# Nanobody substitutions against a DUF6894 protein

The target is a DUF6894 domain-containing protein from Hyphomicrobiales.

Target sequence: MARYFFDVIDGETRIDTVGTECGSPEEARAEAIVTAGEMVRDALRHFRESSEWQMIVRDEERRPFLNLRFSAEPALP

Starting nanobody, numbered sequentially along the chain: QVQLVESGGRLVQTGGSLRLSCAASGDTSRLSSMGWFRQAPGKEREFVAAIRVNDGRTYYADSVAGRFTISRDNAKNTVALQMNSLKPEDTAIYYCAAGRYSLVSSFMQYWGQGTQVTVSS

The two are predicted to dock like this:
Amino acid sequence: MARYFFDVIDGETRIDTVGTECGSPEEARAEAIVTAGEMVRDALRHFRESSEWQMIVRDEERRPFLNLRFSAEPALP
Amino acid sequence: QVQLVESGGRLVQTGGSLRLSCAASGDTSRLSSMGWFRQAPGKEREFVAAIRVNDGRTYYADSVAGRFTISRDNAKNTVALQMNSLKPEDTAIYYCAAGRYSLVSSFMQYWGQGTQVTVSS
Repeated sequence: MARYFFDVIDGETRIDTVGTECGSPEEARAEAIVTAGEMVRDALRHFRESSEWQMIVRDEERRPFLNLRFSAEPALP
Repeated sequence: QVQLVESGGRLVQTGGSLRLSCAASGDTSRLSSMGWFRQAPGKEREFVAAIRVNDGRTYYADSVAGRFTISRDNAKNTVALQMNSLKPEDTAIYYCAAGRYSLVSSFMQYWGQGTQVTVSS
């Protein structure tokens, strides 16, 4: 078991000071993907054109090992 | 809308034990985590313990690990915090919190009014 931290950047930076214990990096990745989906879904009412949402997953030493990004950009004419 | 009501805070002696309870009401079907935070005078609110609704996994701050136990009632609307071996440093207002996300980290959306715990020498 190791503790992973899930920082969110969505116009402001929200640092995860608590962390979540996961049995493996693969489990931490799965937790990140599920939670990112939930957060992006909640953000859709406020999601503006040319918007970006990011989650950075960090290990116990706060080294980043996974970045999740969701973006919306205008299509070219 | 989710409402959280804490109970059980009181004065206890160093080394004593205390059990806090938190009842959730309203639209509780969307909750994914519940937990406890605390705030001592002049300090920032800090994480104490949390439990994930779906699988019952528990998380503890290092300062309380081995002394505090979080549990969730089978009825799914109540969480409790059993606090053993209490120290003066545990004196704080204890807040119940709940969140909509699977992570039990800093992303809680609902907060109770707080219950005072005081640990005397």

All structures and outcomes here are computed predictions, with nothing measured in the lab.

## 1. Y59W/Y101S/F107Y

The binder's Y59, in CDR2, rests on target T20. In CDR3, Y101 lies against the target's helical E38, M39 and D42, hydrogen-bonding to D42, while F107 meets target V8, R14 and M39. With all three replaced, the modelled interaction gets weaker. No reliable pose emerges, and no single substitution can be blamed.

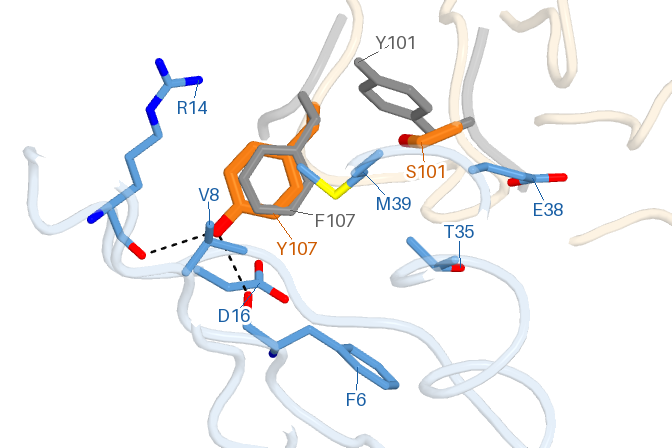
F107Y and Y101S near target V8, R14, E38 and M39, with old side chains gray, new ones orange and target residues blue. Dashes in these pictures mark polar contacts in a single prediction; only those that persist from model to model count as bonds in the text.

## 2. Y101E/S105R

This variant replaces the helix-facing Y101 and CDR3's S105, which only grazes target D16, V18 and G19. The pair is predicted to impair binding. Its placement is uncertain, though glutamate would plausibly be unwelcome beside the target's acidic E38 and D42.

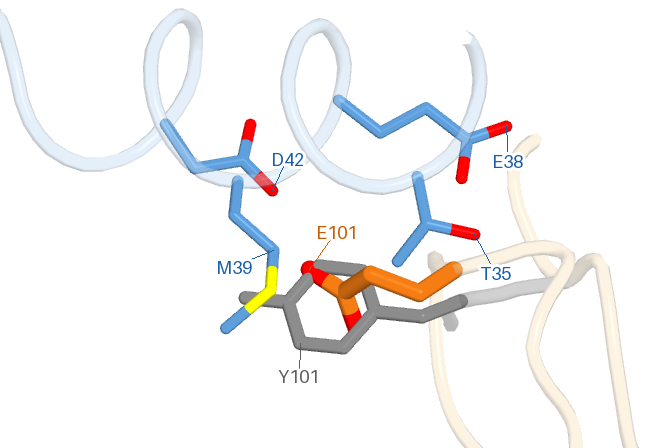
Y101E beside target T35, E38, M39 and D42.

## 3. Y101N

Now only Y101 changes, giving up its ring against target E38, M39 and D42. The substitution is predicted to be harmful, so the starting design remains the baseline. There is no dependable pose, but asparagine is probably too short to cover the helix and reach D42.

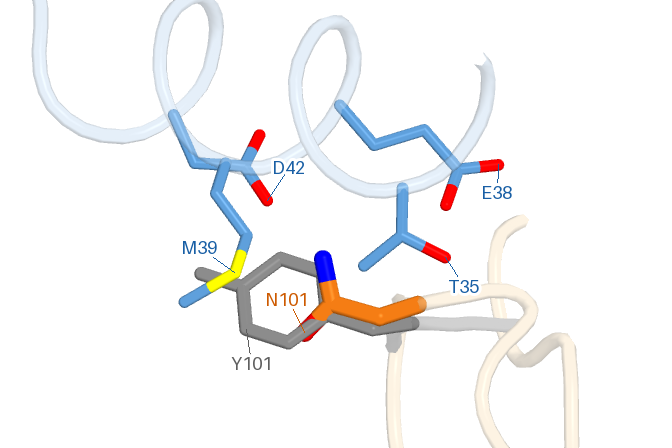
Y101N with target T35, E38, M39 and D42.

## 4. S32K/R57K

S32, in CDR1, has no consistent partner; R57, in CDR2, forms a salt bridge with target E27 and a hydrogen bond to the E21 backbone. The modelled interface improves, and this variant becomes the baseline. K32 reaches target E38, while K57 keeps only the salt bridge. Added positive charge near the acidic helix may help, although neither substitution is tested alone.

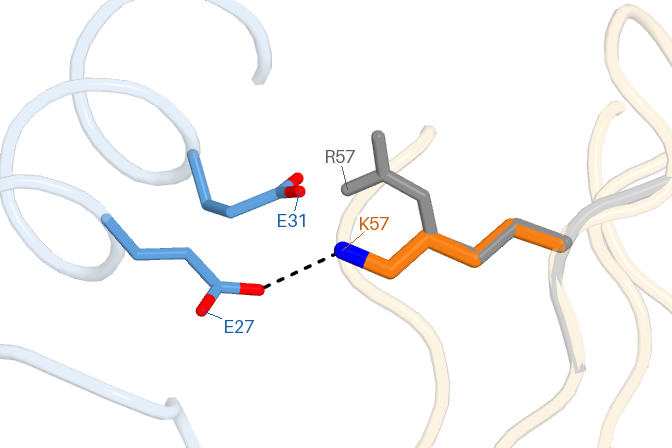
R57K near target E27 and E31, with the old binder laid onto the new pose.

## 5. Y101K/L103S/S105N

Three CDR3 residues change: Y101 on the target helix, L103 among target F6, T20, E31 and T35, and S105, now hydrogen-bonded to target T20 and the G19 backbone. The modelled interaction gets much weaker. The binder cannot be placed reliably, perhaps because two large packing groups disappear together.

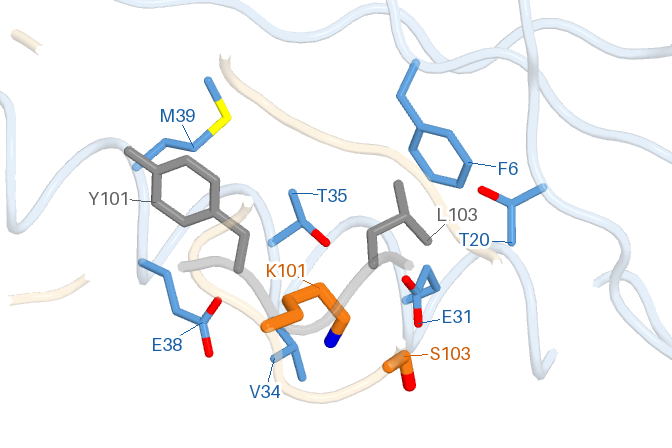
Y101K and L103S amid target F6, T20, T35, E38 and M39.

## 6. S105L

Leucine removes the hydroxyl of S105, the residue bonded to target G19 and T20. This is predicted to improve binding and is carried forward. The pose shifts: L105 and framework F47 settle on target V18, and binder V104 reaches target M39. Binder D62 leaves the like-charged target E21, while binder S102 loses its bonds to target E38. Better nonpolar packing seems to outweigh the lost hydrogen bonds.

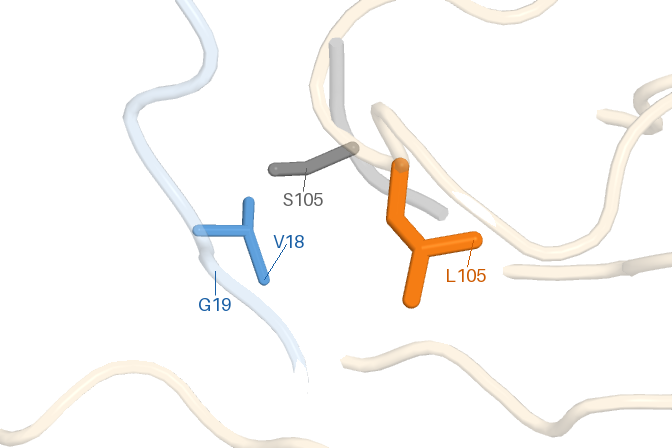
S105L by target V18 and G19, with the old binder superposed on the new pose.

## 7. S102I

In the new baseline, CDR3's S102 only brushes target T20. Isoleucine is inferior by the score. It skims target T20 and E31, and binder V104 loses target M39, suggesting that the branched side chain disturbs the loop without adding useful packing.

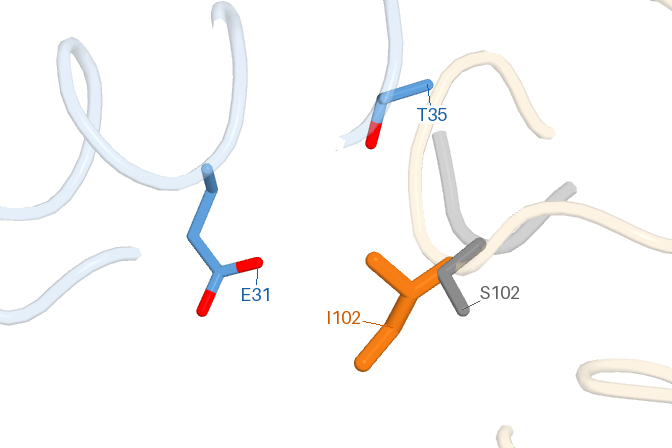
S102I near target E31 and T35.

## 8. S106Y

S106, in CDR3, hydrogen-bonds to the target's loop backbone at I15 and T17. Tyrosine is predicted to be harmless but no better, and the baseline stands. It bonds instead to the backbone of target F6 and V8 and lies against F6, R14 and D16, apparently an even trade.

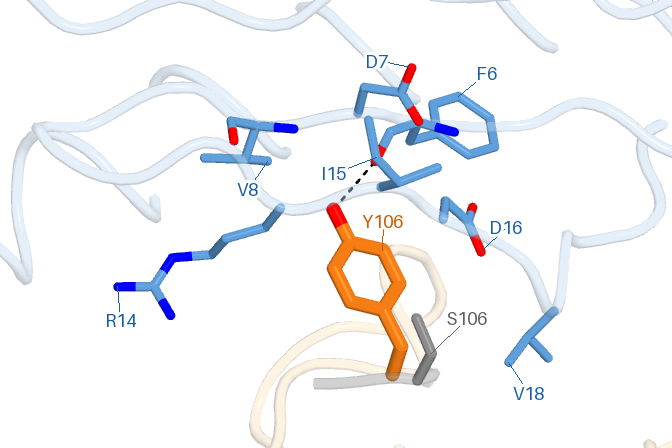
S106Y among target F6, V8, R14, I15 and D16.

## 9. V104P/S106K

CDR3's V104 nestles against target F6, D16 and M39, while S106 holds the target loop's backbone. Replacing both, the variant is predicted to impair binding. Neither new residue keeps a lasting contact. Proline may constrain CDR3 unfavorably, but its effect is not separated from the lysine's.

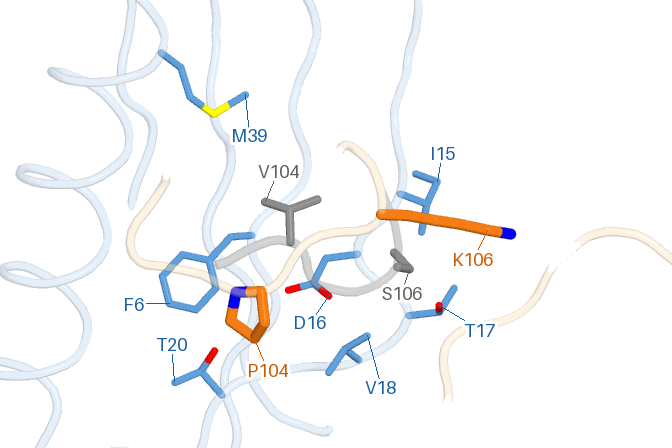
V104P and S106K near target F6, I15, D16, T17 and M39.

## 10. Y59H

The binder's Y59 now lies across T20 and E21 on a target strand. With histidine, the modelled interaction gets weaker. H59 scarcely reaches T20, and binder L105 leaves target V18. Salt bridges appear elsewhere but seemingly cannot make up for the lost packing.

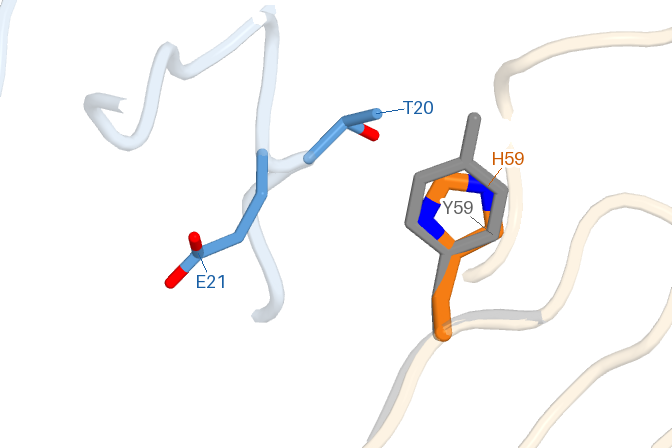
Y59H by target T20 and E21, with the old binder overlaid on the new pose.

## 11. Y59H/V104A

The same substitution over the target strand comes with a trimming of V104, which contacts target F6, D16 and M39. The modelled interface deteriorates. H59 does rest on target T20 here, though not E21, and A104 makes only glancing contacts. Both replacements probably cover too little surface.

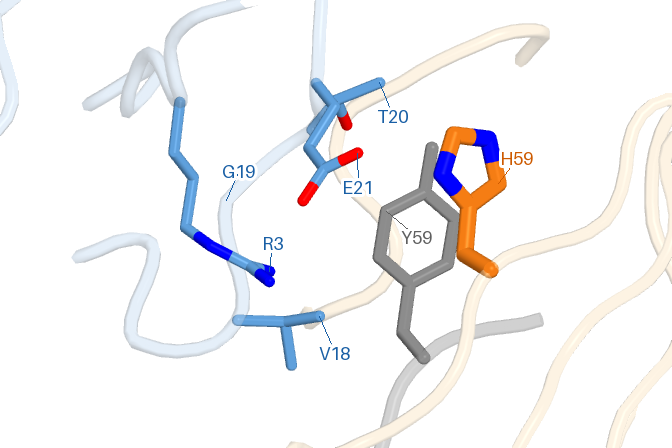
Y59H with target R3, V18, G19, T20 and E21.

## 12. F107K

The binder's F107 now leans on target R14 and I15. Lysine leaves predicted binding about unchanged and is not kept. K107 still lies along R14, so a long aliphatic stem may serve as well as a ring.

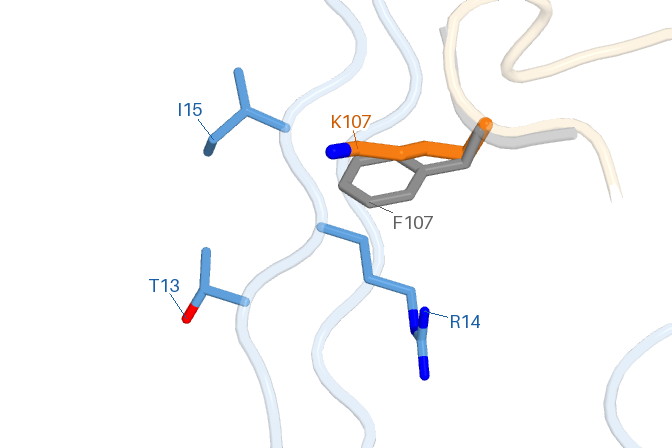
F107K beside target T13, R14 and I15.

## 13. L105I/S106T

L105 covers target V18, and S106 bonds to the backbone of target I15 and T17. These two conservative substitutions are together predicted to be harmful. Both new residues touch V18, but the backbone bonds are gone. Adjacent beta-branched side chains may fit this stretch of CDR3 poorly.

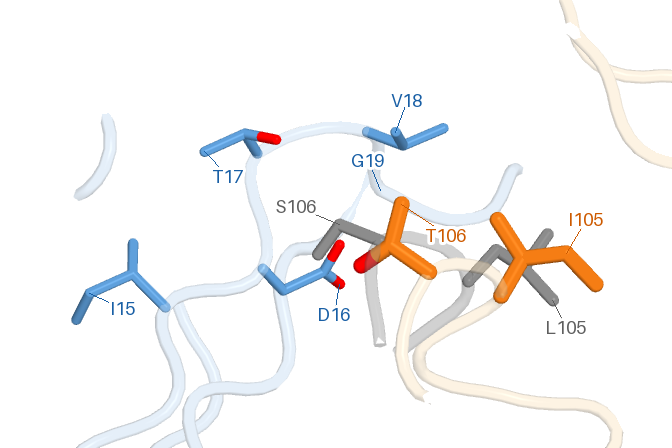
L105I and S106T along target I15 through G19.

## 14. L103H

The binder's L103 sits between the target's strand residues F6 and T20 and helical E31 and T35. With histidine, the modelled interface deteriorates sharply. H103 hydrogen-bonds to E31 and the T20 backbone but loses F6, suggesting that this site values nonpolar fit over polar bonds.

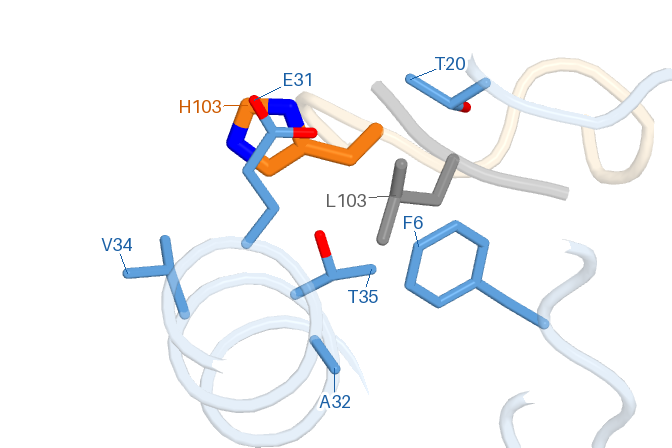
L103H among target F6, T20, E31 and T35.

## 15. R100H/Y101F/S102N

In CDR3, R100 forms a salt bridge with target D42 despite nearby target R41, Y101 hydrogen-bonds to D42, and S102 grazes target T20. The variant is far inferior by the score. H100 offers D42 only a hydrogen bond, F101 covers the helix without bonding to it, and N102 touches little. A looser hold on D42 is a likely cause, though binder V104 and L105 also lose contacts.

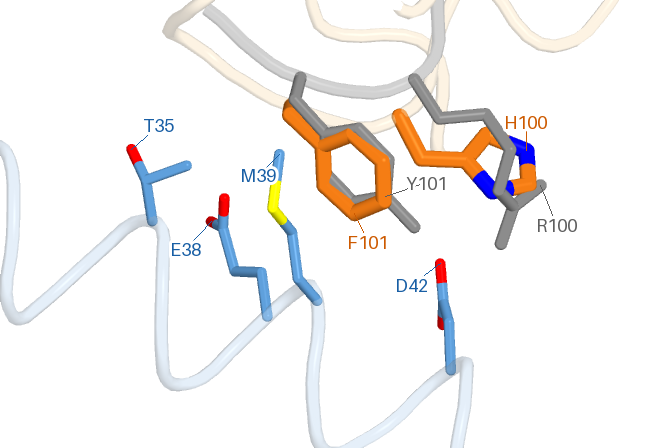
R100H and Y101F facing target T35, E38, M39 and D42.

## 16. L103D

Aspartate replaces the leucine lodged among target F6, T20, E31 and T35. This is predicted to impair binding severely. No trustworthy pose results; burying a carboxylate beside F6 and the acidic E31 would presumably be costly.

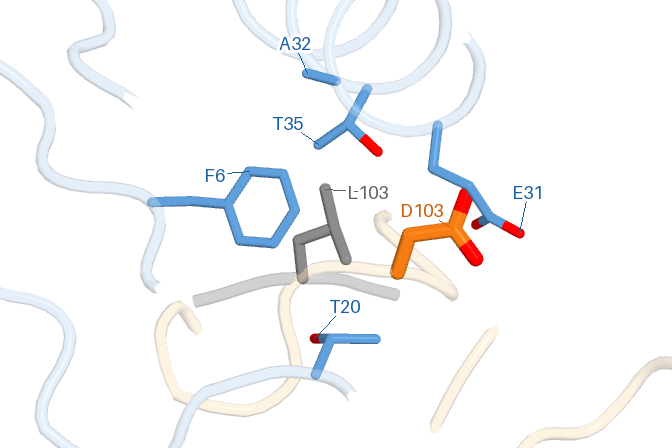
L103D with target F6, T20, E31, A32 and T35.

## 17. R30S/R52L/S106K

CDR1's R30 sits near the target's R41 and R45, CDR2's R52 skims target T20 and E31, and S106 bonds to the target loop's backbone. The modelled interaction gets stronger, and all three substitutions are kept. S30 and L52 have no persistent partners, while K106 hydrogen-bonds to target T17 and binder L105 slips off target V18. Relief of charge repulsion at position 30 is a plausible explanation, but no variant isolates it.

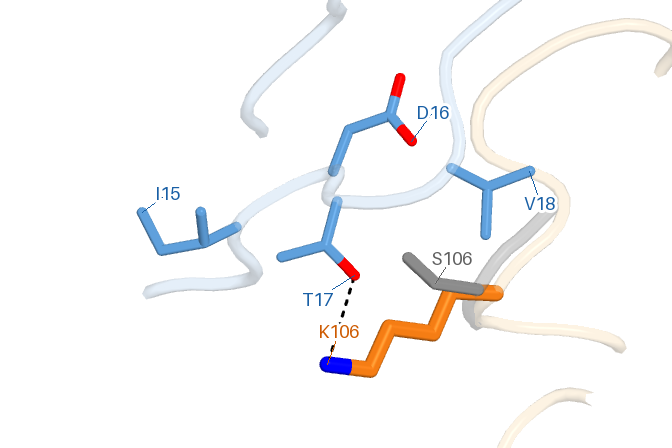
S106K beside target I15, D16, T17 and V18.

## What this target wants

The best design carries R30S/S32K/R52L/R57K/S105L/S106K. It is far superior to the start by the score, and its interface is predicted with moderate confidence.

Final sequence: QVQLVESGGRLVQTGGSLRLSCAASGDTSSLKSMGWFRQAPGKEREFVAAILVNDGKTYYADSVAGRFTISRDNAKNTVALQMNSLKPEDTAIYYCAAGRYSLVLKFMQYWGQGTQVTVSS

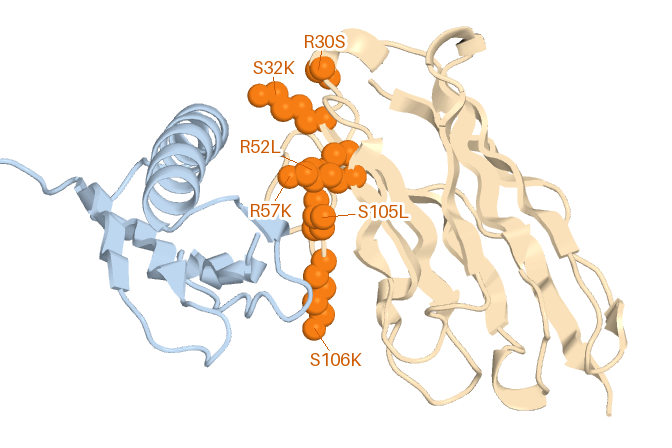
The whole final complex, with the target pale blue, the binder pale orange and side chains that differ from the start as orange spheres.

The predictions favor an interface carried by CDR3. Binder position 103 wants a hydrophobic side chain such as leucine between the target's strands and helix. Position 101 wants tyrosine, whose ring covers the helix while its hydroxyl joins binder R100 at target D42. Valine appears to suit 104, and leucine is preferred to serine at 105, although its contact with target V18 does not persist. Positions 106 and 107 accept some quite different side chains.

Outside CDR3, the predictions favor tyrosine at binder position 59, over target T20 and E21. More tentatively, they favor positive charge near target E38, as binder K32 supplies through a salt bridge in the final model, and none near target R41 and R45. They argue against polar or charged residues at binder position 103, smaller side chains at 59 or 101, and isoleucine at 102, and they warn against giving up central packing for extra hydrogen bonds.